Interviewer: What surface does the binder cover on this target, an LGFP repeat-containing protein from Arthrobacter, or possibly one domain of it?

Target sequence: QISKNGLVREAYRKSGFETGPLGFPTSNEIFIRGGTYQNFQNGAILWSQATGAQVSLSGPIRTAYQSQGFETGILGFPTSGEVAIPGGKYQNFQNGAILWSQATGAQISKNGPIREAYRKSGFETGPLGFPTSNETVVGSDLVQQFQGGQIKMTSSGGTSVSYR

Starting binder sequence: DEEAEEQEEKYNAIKLNFLEHYAAKGEASFLISIANQLARQPSPKTKKRLHRILKDTRAKGTFDPAVQAEIAEIIEEVEEQLEEEQ

Co-folded model of the target and the binder:
Amino acid sequence: QISKNGLVREAYRKSGFETGPLGFPTSNEIFIRGGTYQNFQNGAILWSQATGAQVSLSGPIRTAYQSQGFETGILGFPTSGEVAIPGGKYQNFQNGAILWSQATGAQISKNGPIREAYRKSGFETGPLGFPTSNETVVGSDLVQQFQGGQIKMTSSGGTSVSYR
Amino acid sequence: DEEAEEQEEKYNAIKLNFLEHYAAKGEASFLISIANQLARQPSPKTKKRLHRILKDTRAKGTFDPAVQAEIAEIIEEVEEQLEEEQ
């Protein structure tokens, strides 16, 4: 049996079962704190009460998600599948997003002041474009680089946006 | 590997400093989002400092009841994790 509550199985059906992008299951549904997941040849389906069942396809976004510890890490469960956009794609999570383009690779936009400033600038369709780095430490500040500039979060708690 | 752990610890320490700042300024949404992220960090050092900040914040009663309930939920989650690690 692939799914005990049916919602993971329904997401798998909508993805096309074994002939879809996920391929065959490689595990049974696994119960964890806050939800369940099931592994497939080319990704996983993760479910929680808050997020519903969402597909995490193998690829650069899932690799970045793995670097954060999957659903038990900072980002939590996915809240969407991969969303195609001009120039790339992204996937939303409980506590942020991962954005990918061919030029930038996958970069993590965590909920918080930097992501709020990014939202106010229009996310990837605004003047900053896609992120080119994760958040990095610079002195006592956190900085994230983008194609069109950077956003800095200072120890005083403010943010500043600098455009190229 | 040891350099990566040191950088993650510094990153988390900076986020904990921001958490204290937002608690003092009454910025509920940034407080909750950063606290939730820090609660998912595996480091006991990070969790213990997060716990103290949230307990102090809850005790001050600065935020409205809905936010106070969210803070209490995060405190319970962190306490459960810390107890499981004993």

Designer: It covers a stretch of strands and loops with a short helical patch. The minibinder's first helix lies across target V137, L142 and M153, near the charged K110 and E135. Its second helix meets target P113, E116 and the loop around I74. All structures and outcomes here are computed, with no measured affinity behind them.

Interviewer: With that design as the baseline, how does the first candidate, F30→V, fare?

Designer: It ranks far worse. Binder F30, in the second helix, rests against target G112, P113 and E116, and with valine no reliable bound arrangement emerges. A flat ring probably suits the exposed glycine and proline, while valine is short and sits less comfortably in a helix.

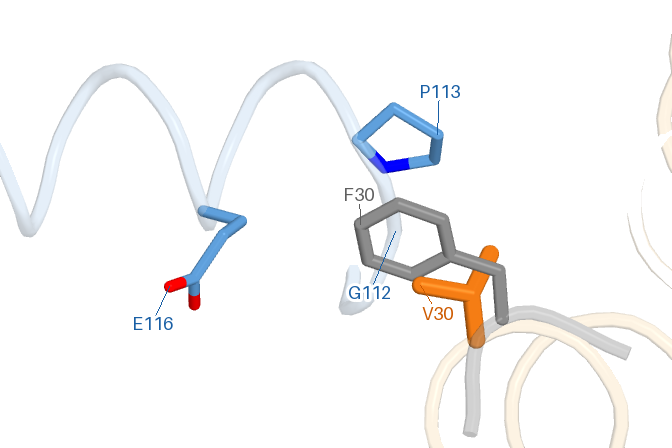
F30→V beside target G112, P113 and E116, with the old side chain gray, the new one orange and target residues blue. Here and below, any dashes link polar atoms that lie close in one sampled model; the description keeps to bonds found in a majority of the models.

Interviewer: What about I14→N in the first helix?

Designer: That is a large predicted loss. Binder I14 nestles against target V137, S140 and L142, and the asparagine version cannot be placed with confidence. A polar amide is likely a poor partner for those greasy valine and leucine side chains.

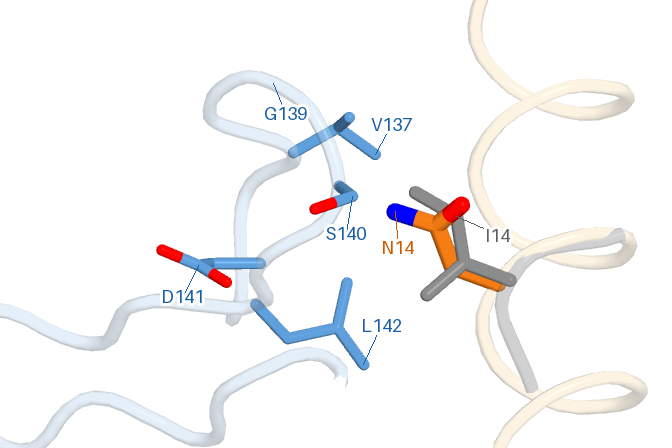
I14→N with target V137, S140 and L142.

Interviewer: And Y11→F, Y22→F and R40→Y together?

Designer: The candidate ranks lower. In the baseline, binder Y11 hydrogen-bonds to target K110 and E135, Y22 to the backbone of G157, and R40 to the backbone of E71. The replacements remove both tyrosine hydroxyls and the arginine's charged tip. Losing those bonds may matter, but the modelled complex is too uncertain to show it, and no single replacement can be blamed.

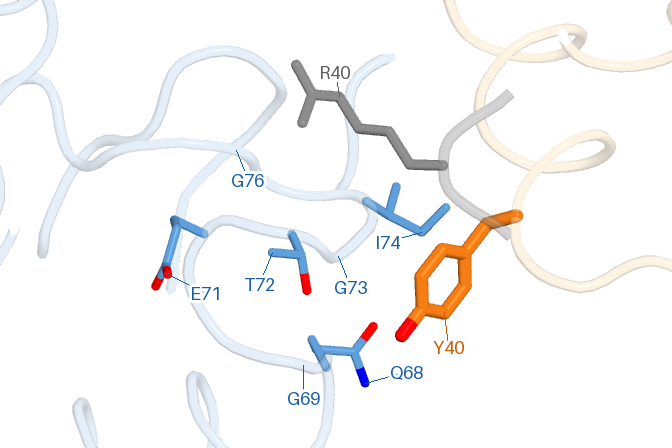
R40→Y near target E71, G73 and I74.

Interviewer: How do K10→A, K15→I and Q41→M do?

Designer: They rank worse as a set. Binder A10 only grazes target V137, which the lysine leaned on. I15 keeps the contact with target L142 and removes a positive charge near target K110. M41, in a binder loop, sits closer against target I74, and binder E77 gains a salt bridge to target R33. Much of that looks helpful, so the contacts don't readily explain the result.

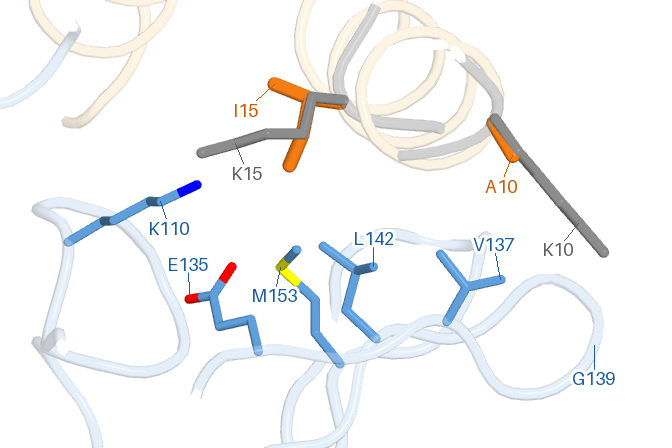
K15→I and K10→A near target K110, V137 and L142.

Interviewer: What happens with E80→Y, in the fourth helix?

Designer: It brings a predicted gain and becomes the baseline. Binder E80 has no lasting contact with the target, whereas tyrosine lies against target R33, and binder E77 forms a salt bridge with the same arginine. Aromatic rings pair well with arginine's flat, charged end, so this plausibly adds a foothold.

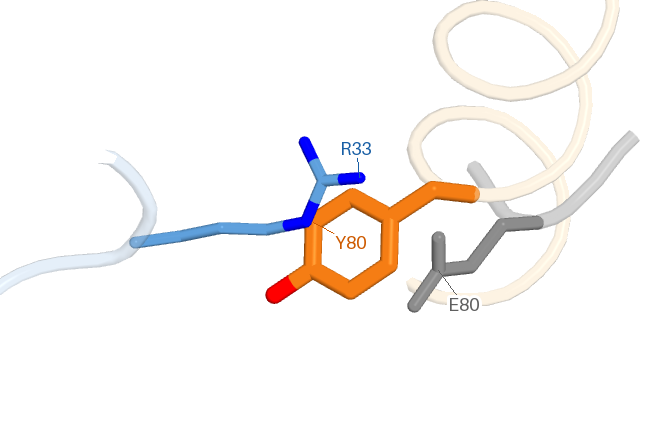
E80→Y beside target R33.

Interviewer: From there, what do F30→R, Q37→Y and Y80→W give?

Designer: The combination ranks far lower. It disturbs binder F30 on the target's P113 patch, Q37 with its hydrogen bond to the backbone of target N111, and Y80 on target R33. No trustworthy complex results. Losing F30 is a reasonable suspect after the valine result, though the three effects can't be separated.

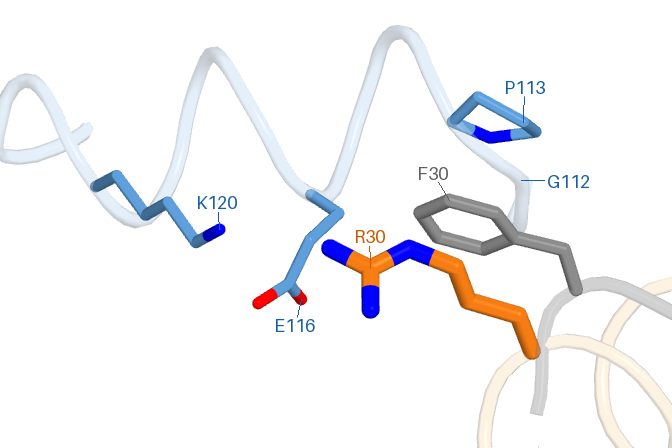
F30→R near target G112, P113, E116 and K120.

Interviewer: And K15→Y on its own?

Designer: This ranks far better and is carried forward. In the baseline, binder K15 makes a salt bridge with target E135 and touches L142. Tyrosine hydrogen-bonds to E135 instead and packs against E135, L142 and M153. It seems to serve both sides of this mixed surface, with a hydroxyl for the acid and a ring for the nonpolar residues. Other binder contacts shift too: I14 reaches target S155, Q37 reaches N95, and F18 moves from T154 and S155 to P113, which Y22 leaves.

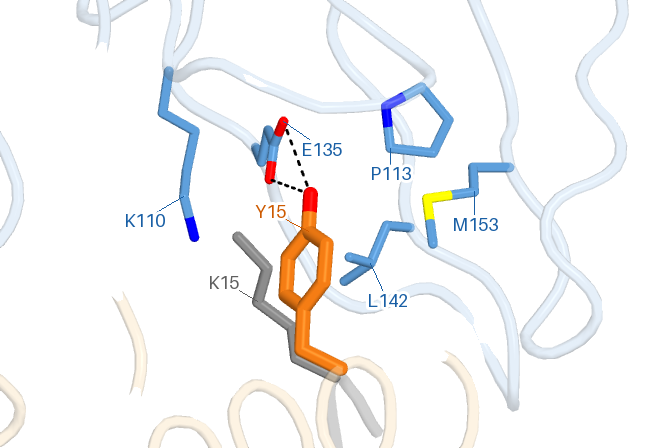
K15→Y among target K110, E135, L142 and M153.

Interviewer: What does N17→S do?

Designer: The predicted loss is large. Binder N17 only brushes target S155, and serine has no stable contact, which hardly explains so big a drop. Several recent shifts reverse, however: binder I14 leaves target S155, F18 returns to T154 and S155, and Y15 stops packing against E135. The replacement may alter how the first helix sits.

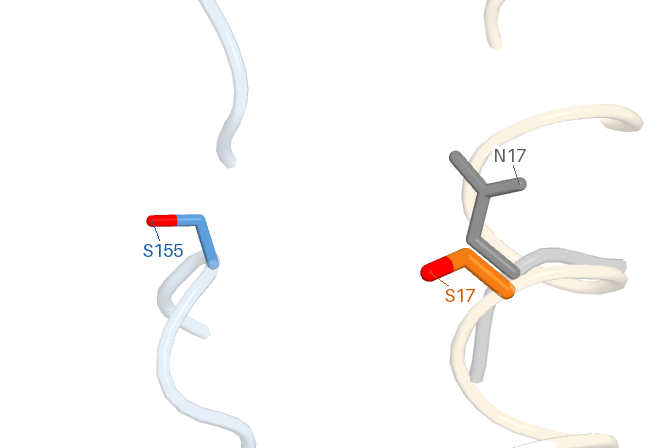
N17→S beside target S155.

Interviewer: Next, how do H21→Q, Y22→E and Q37→H compare?

Designer: They rank about level with the baseline, which stays. Binder position 21 goes from resting on target S156 to skimming S155 and S156, and position 22 loses its contact with G157. H37 packs against target I74 and K110 but lacks the glutamine's hydrogen bonds to K110 and the N111 backbone. These positions may be tolerant, or the changes may offset one another.

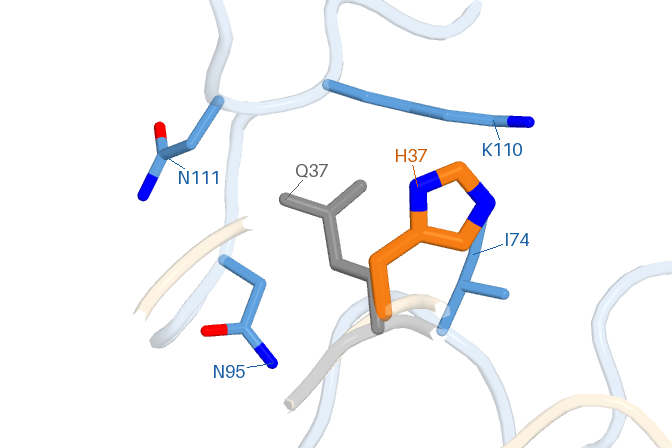
Q37→H among target I74, N95, K110 and N111.

Interviewer: And Y15→M, F30→Y and S33→A?

Designer: That candidate ranks far worse. Methionine lacks the ring and hydroxyl that binder Y15 offers target E135, L142 and M153. Tyrosine adds a hydroxyl to the ring at the target's P113 patch, and alanine replaces a serine that scarcely meets target N111. With no dependable model of the complex, the cause stays open.

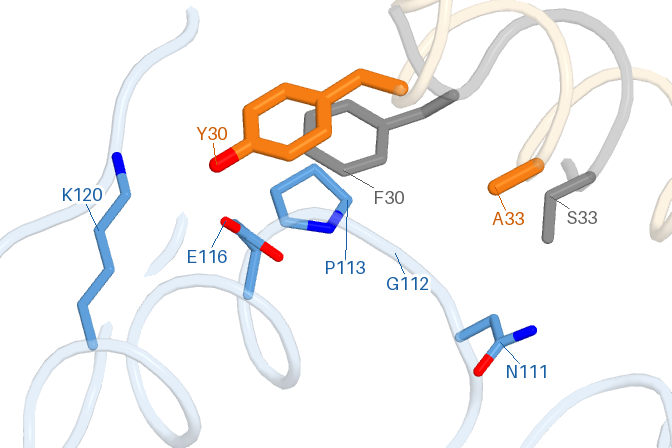
F30→Y and S33→A near target N111, G112, P113 and E116.

Interviewer: What about F18→V, Y22→A and T57→V?

Designer: Together they rank higher, and all three enter the baseline. Binder V18 gives up the phenylalanine's contact with target P113, keeps M153 and G157, and adds S155, including a hydrogen bond between the two backbones. Binder N17 also settles against S155, while I14 leaves target V137. A22 loses the contact with target G157, and position 57, in the third helix, has no steady contact either way. Smaller side chains may let the first helix approach the S155 loop, but no replacement can take the credit alone.

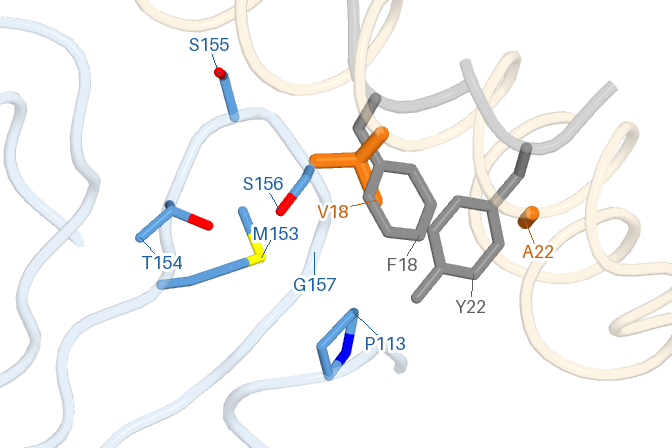
F18→V and Y22→A near target P113, M153, S155 and G157.

Interviewer: How does Y11→H fare against that baseline?

Designer: The ranking is essentially unchanged, so Y11 stays. Histidine keeps the hydrogen bonds to target K110 and E135 and the contact with L142, but no longer packs against E135 or V137. Binder I14 regains V137, perhaps compensating for the smaller ring.

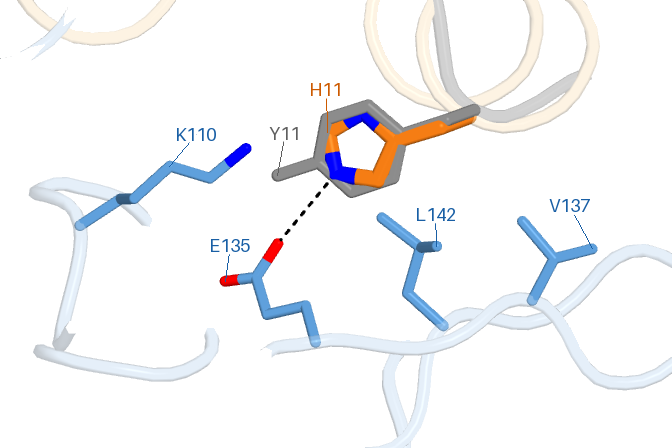
Y11→H among target K110, E135, V137 and L142.

Interviewer: And Q37→M?

Designer: It makes no clear difference and isn't kept. Binder Q37 touches target N95 and hydrogen-bonds to the N111 backbone, while methionine lies against I74 and K110. Nonpolar packing appears to be a fair trade for the polar contact here.

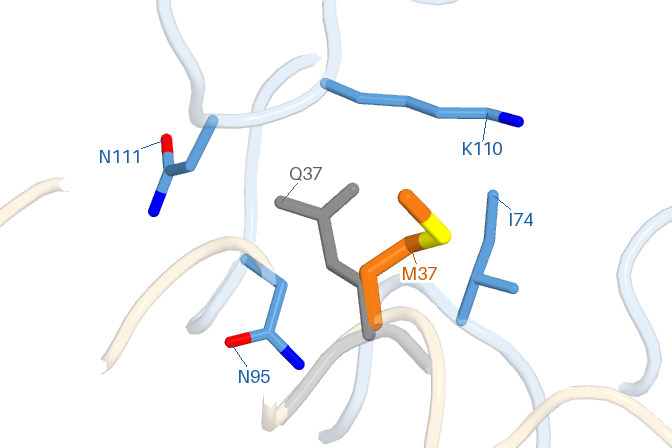
Q37→M among target I74, N95, K110 and N111.

Interviewer: What comes of F30→A?

Designer: It ranks lower. Alanine makes no lasting contact with target G112, P113 or E116, although binder I14 picks up V137 elsewhere. This again suggests that the ring's coverage matters. Valine's drop was larger, but against a different baseline, so the two aren't directly comparable.

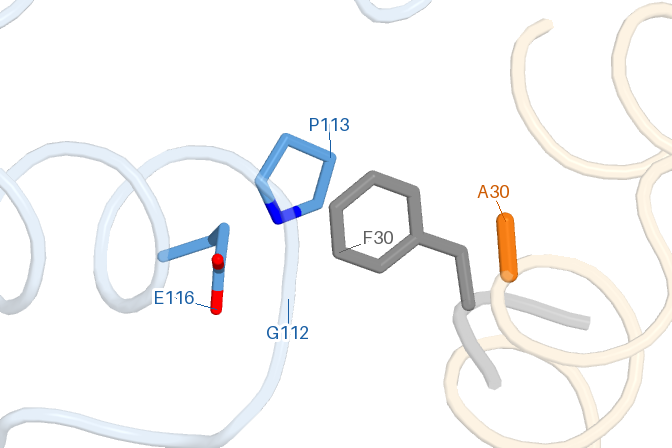
F30→A beside target G112, P113 and E116.

Interviewer: How about Y11→E?

Designer: It comes out roughly even, and the baseline holds. In place of tyrosine's hydrogen bonds, glutamate forms a salt bridge with target K110. It still touches L142, but loses V137 and sits near the like-charged E135. Attraction and repulsion may roughly cancel.

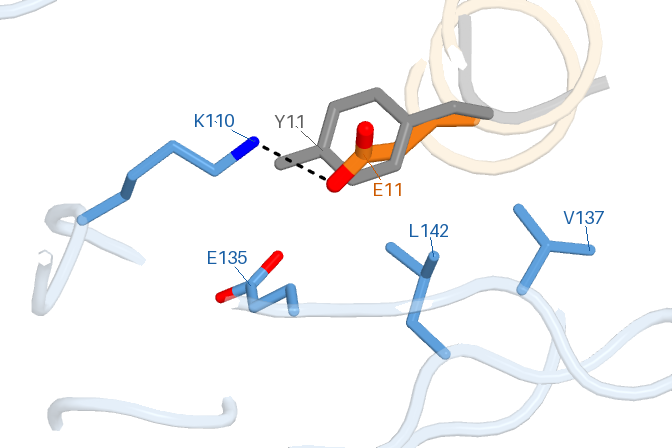
Y11→E with target K110, E135, V137 and L142.

Interviewer: And R40→L?

Designer: That is a predicted loss. Binder R40 lies along target G73 and I74 and hydrogen-bonds to the backbone of E71 and G73. Leucine keeps the packing but cannot make those bonds, which suggests the loop wants a hydrogen-bond donor as well as cover.

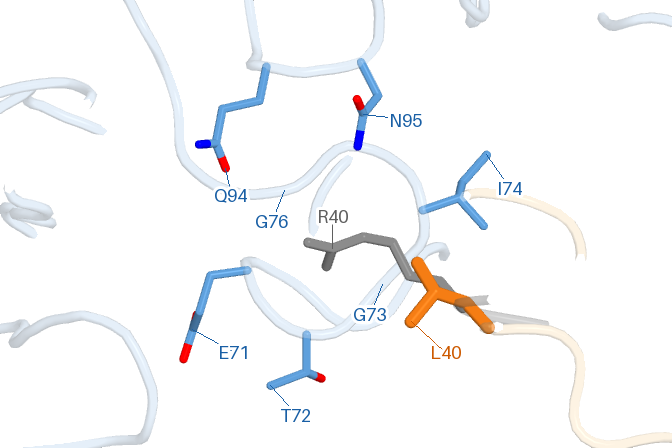
R40→L near target E71, G73 and I74.

Interviewer: Which design ranks best overall?

Designer: The one carrying K15→Y, F18→V, Y22→A, T57→V and E80→Y. It ranks far above the start, and its interface is predicted with confidence.

Final binder sequence: DEEAEEQEEKYNAIYLNVLEHAAAKGEASFLISIANQLARQPSPKTKKRLHRILKDVRAKGTFDPAVQAEIAEIIEEVEYQLEEEQ

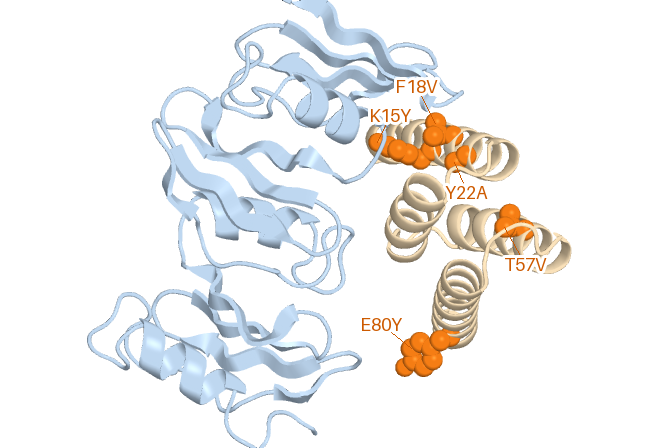
The whole final complex, with the target pale blue, the binder pale orange and side chains that differ from the start as orange spheres.

Interviewer: So what does this target want from a binder?

Designer: The predictions favor a nonpolar residue like isoleucine at binder position 14, against target L142, and tyrosine at 15, spanning target E135, L142 and M153. They favor phenylalanine at 30 over the target's P113 patch, arginine at 40 for the backbone of the E71 loop, and tyrosine at 80, with E77, beside target R33. Smaller side chains at binder 18 and 22 are favored only as part of a group that includes V57.

Binder position 11 accepts tyrosine, histidine or glutamate, each offering target K110 a polar partner, and 37 takes glutamine or methionine. The predictions argue against asparagine at 14, serine in place of N17, a small side chain at 30, and a purely nonpolar one like leucine at 40.